Antibody variants against a Stentor coeruleus ubiquitin-like domain-containing protein

Target, the ubiquitin-like domain-containing protein from Stentor coeruleus: MEIRIQPSEYFMSDPFTISVPYTETLENTFYTITLTLNNYQVKEMNLFYKGRKLGPMNAKLNTFGLSDGETVELRKASSSCCVLI

Starting Fv, with heavy (HC) and light (LC) chains each numbered sequentially: VH: DVQLQESGPSLVKPSQTLSLTCSVTGDSLDVPYLSWIRKFPGNRLEYMGYVFFNGETGYNPSLKSRISITRDTSKNQYYLDLNSVTTEDTATYYCANNPPIYWGQGTLVTVSA VL: DIVLTQSPATLSVTPGNSVSLSCRASQSIKKYLHWYQQKSHESPRLLIKAASQSMSGIPSRFSGSGSGTDFTLSINSVETEDFGMYFCQQGKTKLLTFGGGTKLEIK

Structure prediction before any mutation:
Amino acid sequence: MEIRIQPSEYFMSDPFTISVPYTETLENTFYTITLTLNNYQVKEMNLFYKGRKLGPMNAKLNTFGLSDGETVELRKASSSCCVLI
Amino acid sequence: DVQLQESGPSLVKPSQTLSLTCSVTGDSLDVPYLSWIRKFPGNRLEYMGYVFFNGETGYNPSLKSRISITRDTSKNQYYLDLNSVTTEDTATYYCANNPPIYWGQGTLVTVSA
Amino acid sequence: DIVLTQSPATLSVTPGNSVSLSCRASQSIKKYLHWYQQKSHESPRLLIKAASQSMSGIPSRFSGSGSGTDFTLSINSVETEDFGMYFCQQGKTKLLTFGGGTKLEIK
């Protein structure tokens, strides 16, 4: 299954496609995204589909109505928990 | 937050295999890659290689015949094996996530007869 | 193979003055250049990622600029806590590379 990733300007990347199993988890989908965006951590990332934030991390992509060729938006996650580091 | 800790011998003889362990605790979502990086006595850093969450590895070409990076997902542990060491492999060895933000404290390994 | 060349190798500065550290890549790495600080007996600390993106908790006196092959780390009004080693690192490839480092020391 191919999914088109539309990154926000924070990630400094053009849109790209990832190939994931039909039953892939959201967590492993983020890990696959880091293969292209290897300068960013998963905790900086949220995925949105049709304006809704995807979650929880153990959910399968097909439970969100995602199928081959769909576009999801990659947005910067809040990092307030990491300010003190 | 993620904590990384290197462990293993501090002294290895030439021609032997250097074996190190990286133990990962805390939020595993920050460690899709585990990397090994070393710092030589002259303060030069060298990226050694990585293992990805799906078991895929990548190795520095200068080390590719001697290096192995493996993992045990049940223990949250990662391993570096460097074969046929020489005194030129004397360095402080780090494990880190990718991008390298969380680093272990480092372990000095001396290769000496 | 992407080679990163840092200059100068050593930079002596009086606290309160400003400095710039240079990193050059052997080929274009776009903005995939990161800056680390390493003080004695510490692990490296990421200061700036993607050429100009400051990490959380990094003092505002640190800033990064550049793209392609030429990159600069600027430190405005150097403080005594800033002395140590500075490394650049390219993240364009999965196999990362580091520059040779710049030692920032008291003049």
């Amino acid at each position: 299954m191919e999914i088109r990733i539309q990154p926000s300007e924070y990630f400094m990347s053009d849109p790209f496609t990832i190939s994931v199993p039909y039953t892939e988890t959201l967590e492993n989908t983020f890990y696959t995204i880091t293969l292209t965006l290897n300068n960013y951590q998963v905790k900086e990332m949220n995925l949105f589909y049709k304006g809704r934030k995807l979650g929880p991390m153990n959910a399968k992509l097909n439970t969100f109505g995602l199928s081959d060729g769909e576009t999801v938006e990659l947005r910067k996650a809040s990092s307030s928990c990491c300010v003190l580091i | 937050d993620v904590q990384l800790q290197e462990s293993g011998p501090s002294l290895v003889k030439p021609s032997q295999t250097l074996s190190l362990t990286c133990s990962v605790t805390g939020d595993s979502l920050d460690v899709p890659y585990l990397s090994w990086i070393r710092k030589f006595p002259g303060n030069r850093l060298e990226y050694m290689g990585y293992v990805f969450f799906n078991g895929e590895t990548g190795y520095n070409p200068s080390l590719k015949s001697r290096i192995s990076i493996t993992r045990d997902t049940s223990k949250n542990q990662y391993y570096l094996d460097l074969n046929s060491v020489t005194t030129e492999d004397t360095a402080t060895y780090y494990c880190a996530n990718n991008p390298p933000i969380y680093w272990g404290q480092g372990t000095l390994v001396t290769v000496s007869a | 193979d992407i080679v990163l060349t840092q200059s100068p190798a050593t930079l002596s500065v009086t606290p309160g003055n400003s400095v710039s550290l240079s990193c050059r890549a052997s080929q274009s790495i776009k903005k995939y250049l990161h800056w680390y600080q390493q003080k004695s007996h510490e692990s490296p600390r990421l200061l700036i990622k993607a050429a100009s993106q400051s990490m959380s908790g990094i003092p505002s006196r640190f800033s990064g600029s550049g793209s392609g092959t030429d990159f600069t780390l600027s430190i405005n009004s150097v403080e005594t806590e800033d002395f140590g080693m500075y490394f650049c690192q390219q993240g364009k490839t999965k196999l990362l590379t580091f520059g040779g480092g710049t030692k920032l020391e008291i003049k």

All structures and binding effects described here were computed, not measured at the bench.

1. HC p.Pro32Ala with HC p.Ile101Pro was predicted to be deleterious. Pro32 in CDR-H1 had rested against target Tyr31, and Ile101 in CDR-H3 against target Gln41. The variant could not be placed reliably. Both swaps altered backbone flexibility and trimmed nonpolar surface, so either could have been responsible.

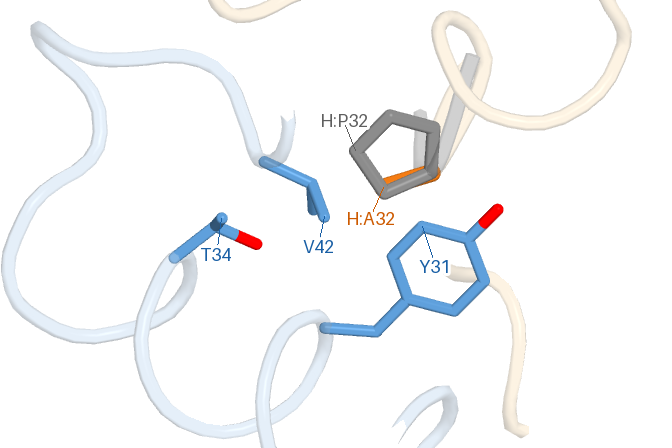
HC p.Pro32Ala near target Tyr31, Thr34 and Val42, with the old side chain gray, the new one orange and target residues blue. Here and below, any dashes link polar atoms that lie close in one sampled model; some don't hold up in repeat predictions, and the text doesn't count them.

2. HC p.Tyr102Gln with LC p.Tyr32Asp was predicted to be neutral. In CDR-H3, position 102 traded a hydrogen bond to target Lys43 for one to Gln41. In CDR-L1, Asp32 hydrogen-bonded to target Asn39, where tyrosine had simply packed. Gains and losses nearby apparently balanced, and the starting design remained the baseline.

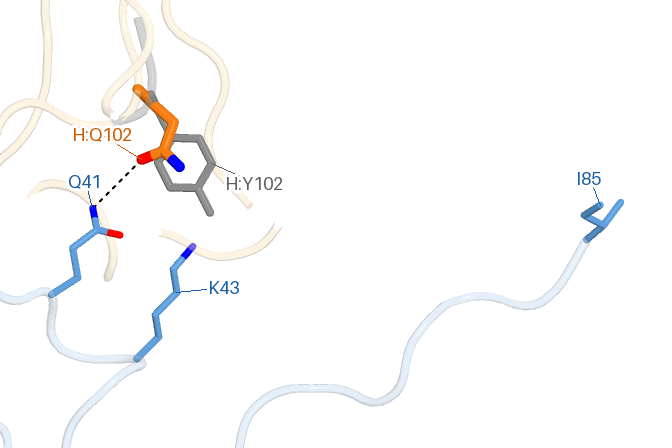
HC p.Tyr102Gln with target Gln41, Lys43 and Ile85.

3. HC p.Asn98Leu plus HC p.Pro99Lys was expected to give a weaker binder. These CDR-H3 residues had met a target loop, Asn98 bonding to the Asn38 backbone and Pro99 lying against Asn39, Tyr40 and Gln41. No dependable binding mode emerged. Leucine's side chain cannot hydrogen-bond, and lysine may have been too long.

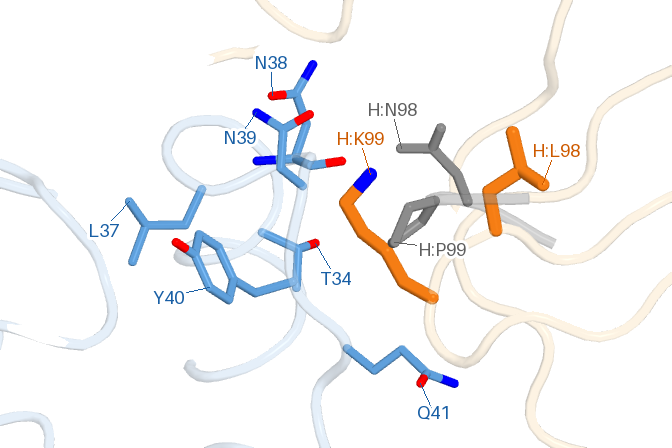
HC p.Asn98Leu and p.Pro99Lys, overlaid on the baseline pose, with target Thr34 and Leu37 to Gln41.

4. Combining HC p.Ile101Asn and LC p.Lys49Leu was predicted to be strongly deleterious. Lys49, a framework residue, had hydrogen-bonded to target Tyr10, leaned on Tyr40 and formed a salt bridge with Glu44. Leucine offers neither charge nor a side-chain donor, but Ile101, beside target Gln41, also changed. The pose became uncertain, and the blame could not be divided.

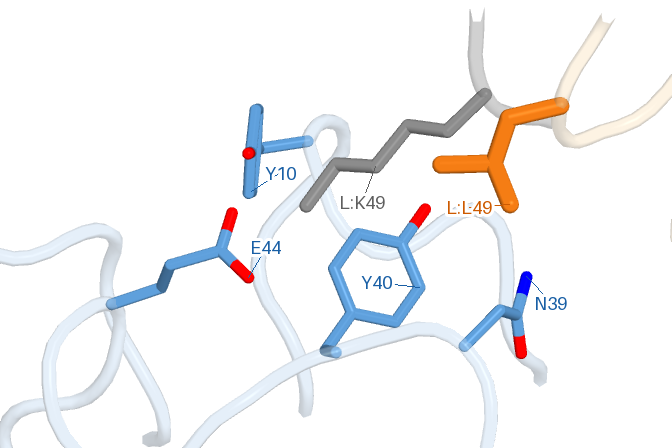
LC p.Lys49Leu with target Tyr10, Asn39, Tyr40 and Glu44.

5. With LC p.Lys49Gly alone, the Fv was expected to be a much weaker binder. Glycine removed the side chain that had reached target Tyr10, Tyr40 and Glu44, and no convincing complex was found. This isolated position 49 as important, probably for both its charge and its reach.

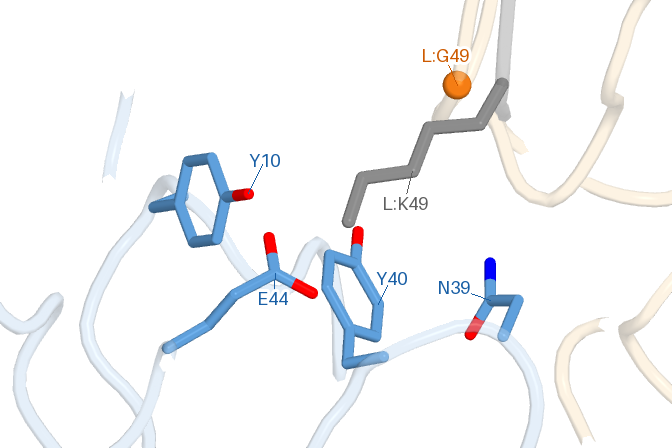
LC p.Lys49Gly with target Tyr10, Asn39, Tyr40 and Glu44.

6. LC p.Gly91Thr was predicted to be highly deleterious. The backbone of Gly91, in CDR-L3, had hydrogen-bonded to target Asn38 and Asn39, whereas the variant had no trustworthy placement. A branched side chain may have blocked that close approach or distorted the loop.

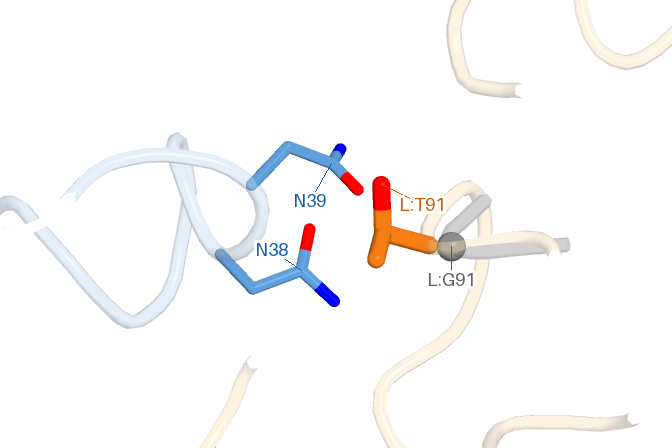
LC p.Gly91Thr, overlaid on the baseline pose, with target Asn38 and Asn39.

7. HC p.Asp30Gln together with LC p.Lys49Trp was expected to make a far weaker binder. The swaps removed the charges behind the salt bridges from Asp30, in CDR-H1, to target Lys43 and from Lys49 to target Glu44. The binding mode was unresolved. Given step 5, losing lysine might have sufficed, leaving the role of Asp30 unclear.

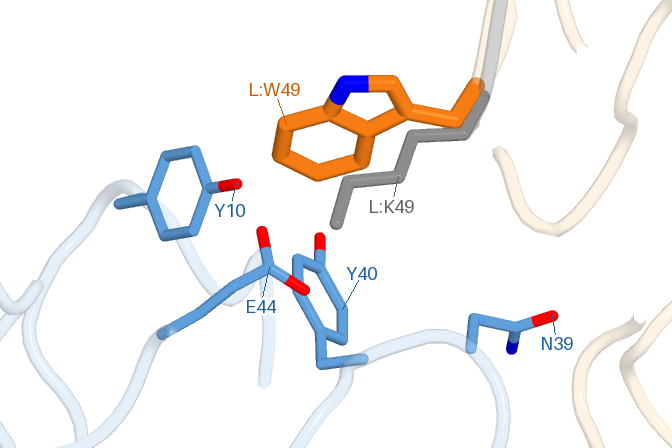
LC p.Lys49Trp, overlaid on the baseline pose, with target Tyr10, Asn39, Tyr40 and Glu44.

8. HC p.Phe53Tyr with HC p.Pro99Ser was predicted to be beneficial. In CDR-H2, Tyr53 kept the ring contacts with target Asn28 and Tyr31 and added a hydrogen bond to Glu24. Ser99 gave up target Tyr40 and Gln41, stayed against Asn39 and made a backbone-to-backbone hydrogen bond with Asn38. Unlike proline, serine has a backbone NH to donate. HC Pro32 and Tyr33 also reached target Thr34, and HC Asn98 bonded to the target Tyr40 backbone. Either swap could have driven the gain, and both entered the baseline.

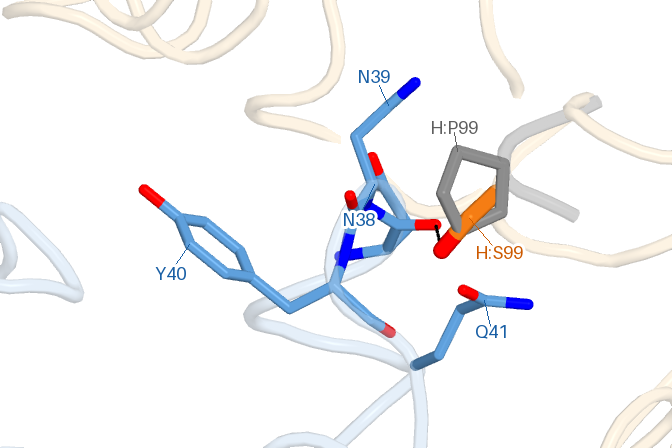
HC p.Pro99Ser with target Asn38, Asn39, Tyr40 and Gln41.

9. HC p.Ser99Arg was expected to yield a much weaker binder. Serine had fitted against target Asn38 and Asn39, while the arginine variant could not be positioned with confidence. As with lysine in step 3, a long, charged side chain seemed unsuited to this close fit.

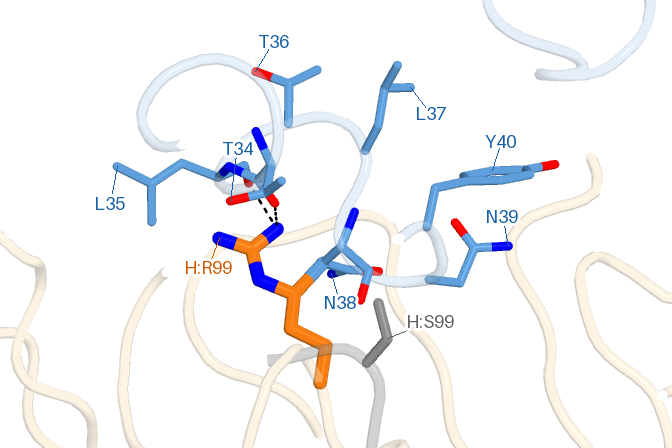
HC p.Ser99Arg with target Thr34 to Tyr40.

10. The pair HC p.Phe52Asn and HC p.Tyr102Arg was predicted to be strongly deleterious. Phe52, in CDR-H2, had covered Tyr31, Thr32 and Leu35 on a target helix, while Tyr102 by now only grazed target Gln41 and Lys43. No reliable pose remained. Putting small, polar asparagine against that largely nonpolar patch was the likelier cause, though it was not isolated.

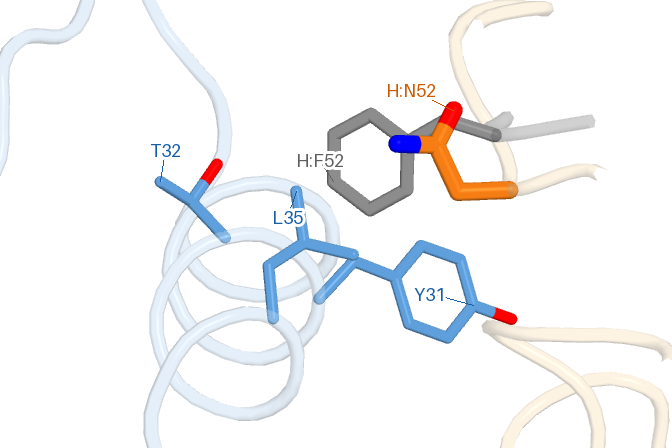
HC p.Phe52Asn with target Tyr31, Thr32 and Leu35.

11. HC p.Phe52Tyr was expected to produce a far weaker binder. The ring retained target Leu35 but lost Tyr31 and Thr32, and neighbouring HC Tyr53 switched its hydrogen bond from target Glu24 to Thr32. HC Tyr33 also left target Thr34. The added hydroxyl seemingly did not fit, shifting the loop against the helix. A conservative swap can thus behave very differently at adjacent positions.

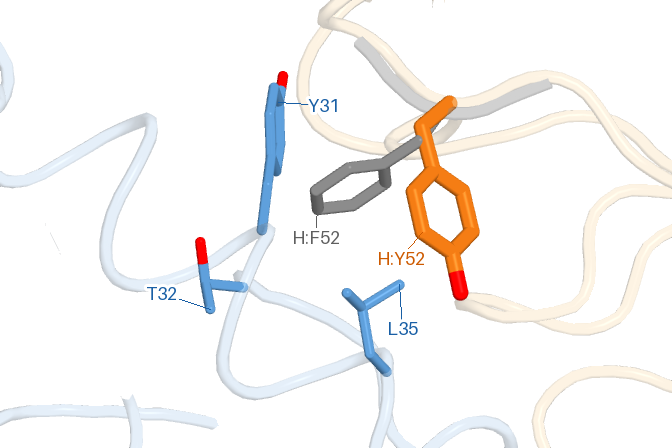
HC p.Phe52Tyr with target Tyr31, Thr32 and Leu35.

12. HC p.Ser99Pro with LC p.Lys31Arg was predicted to be deleterious. Arg31, in CDR-L1, touched target Met12 just as lysine had. Proline regained target Tyr40 and Gln41 but lost the backbone bond to Asn38, and the Thr34 contacts and Tyr40 backbone bond from step 8 vanished. This suggested that replacing proline had contributed to that earlier gain, although an effect of Arg31 could not be excluded.

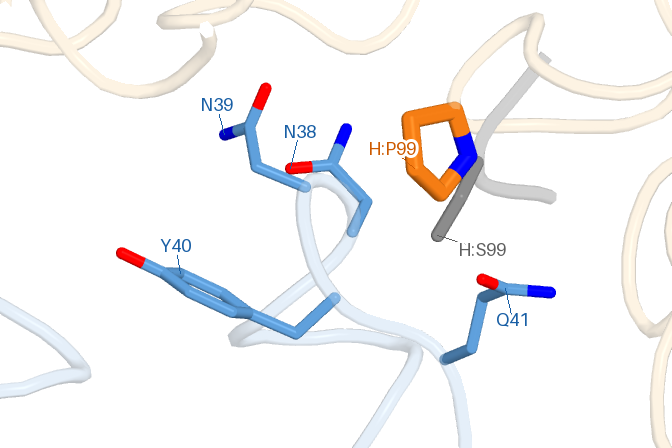
HC p.Ser99Pro with target Asn38, Asn39, Tyr40 and Gln41.

13. The HC p.Gly58Phe variant was expected to be a stronger binder. Neither residue at this CDR-H2 position contacted the target consistently. Elsewhere, HC Tyr50 met target Leu35, HC Ile101 met target Asn39, and HC Ser99 shifted its packing from target Asn39 to Asn38. The benefit was presumably indirect, perhaps through support of the loop, and Phe58 joined the baseline.

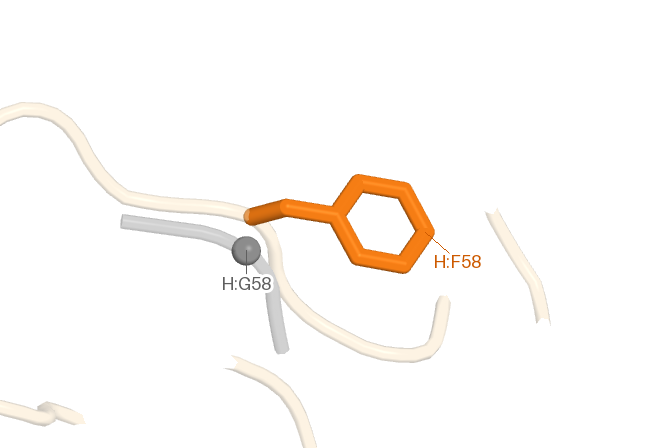
HC p.Gly58Phe, with no target residue near enough to be drawn.

14. HC p.Phe52Pro plus HC p.Tyr102Trp was predicted to be highly deleterious. Proline removed the ring lying over target Tyr31, Thr32 and Leu35, whereas Tyr102 had merely brushed target Gln41. The complex could not be modelled reliably. Step 11 made position 52 the main suspect, without clearing the bulky tryptophan.

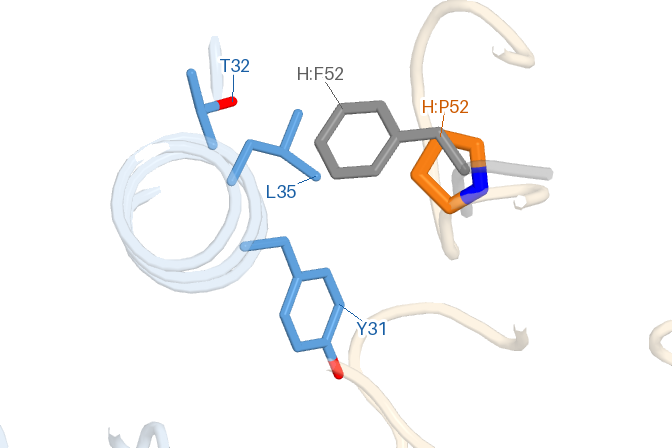
HC p.Phe52Pro with target Tyr31, Thr32 and Leu35.

15. HC p.Ser99Ala was predicted to be neutral. Alanine sat against target Asn38 as serine had, implying that the hydroxyl mattered little. A small residue other than proline seemed sufficient. The baseline kept serine.

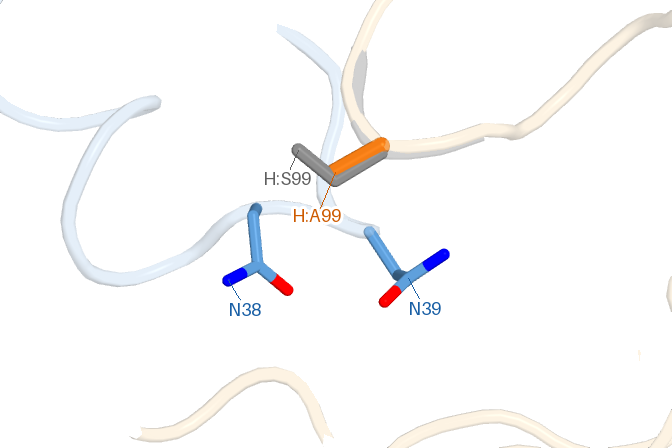
HC p.Ser99Ala with target Asn38 and Asn39.

16. HC p.Tyr102Ala with LC p.Lys49Arg was expected to give a stronger binder. Ala102 gave up a marginal contact with target Gln41. Arg49 preserved the salt bridge to target Glu44, the bond to the Asn39 backbone and the packing against Asn39 and Tyr40. It also restored the hydrogen bond to target Tyr10, which lysine had lost by this stage. Arginine's broad, charged tip can serve several partners, a plausible explanation, although the swaps were not tested separately. Both were retained.

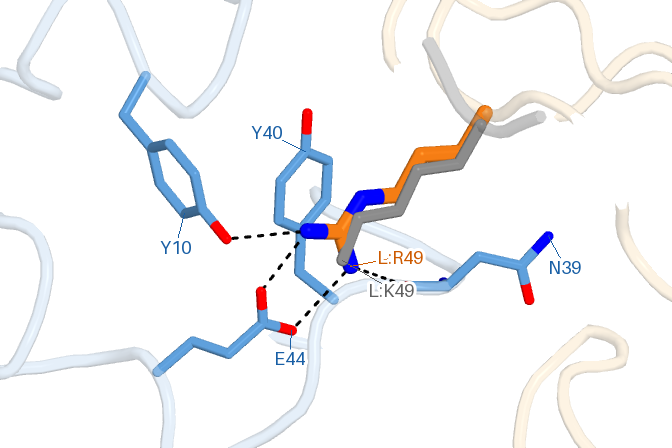
LC p.Lys49Arg with target Tyr10, Asn39, Tyr40 and Glu44.

The best design carried HC p.Phe53Tyr, p.Gly58Phe, p.Pro99Ser and p.Tyr102Ala with LC p.Lys49Arg. It had a confidently modelled interface and was expected to be a much stronger binder than the starting Fv.

Its sequence: VH: DVQLQESGPSLVKPSQTLSLTCSVTGDSLDVPYLSWIRKFPGNRLEYMGYVFYNGETFYNPSLKSRISITRDTSKNQYYLDLNSVTTEDTATYYCANNSPIAWGQGTLVTVSA VL: DIVLTQSPATLSVTPGNSVSLSCRASQSIKKYLHWYQQKSHESPRLLIRAASQSMSGIPSRFSGSGSGTDFTLSINSVETEDFGMYFCQQGKTKLLTFGGGTKLEIK

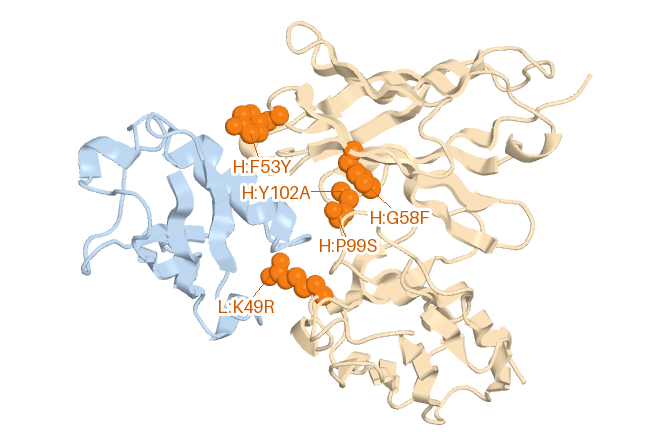
The whole final complex, with the target pale blue, the binder pale orange and side chains that differ from the start as orange spheres.

Against the target helix bearing Tyr31, Thr34 and Leu35, the predictions favored ring-shaped side chains. Phenylalanine suited HC 52, flanked by HC Pro32, Tyr33 and Tyr50, while tyrosine at HC 53 could also reach target Glu24. Phenylalanine at HC 58 appeared to help from outside the interface.

At the target's Asn38 to Gln41 loop, they favored close approach and hydrogen bonding, with serine or alanine at HC 99 and glycine at LC 91. Beside target Tyr10, Tyr40 and Glu44, they favored a long, positively charged side chain at LC 49, which was arginine in the best design. HC 102 did not need its ring.

The predictions argued against uncharged residues at LC 49, threonine at LC 91, long basic residues and probably proline at HC 99, and replacing HC Phe52, even with tyrosine.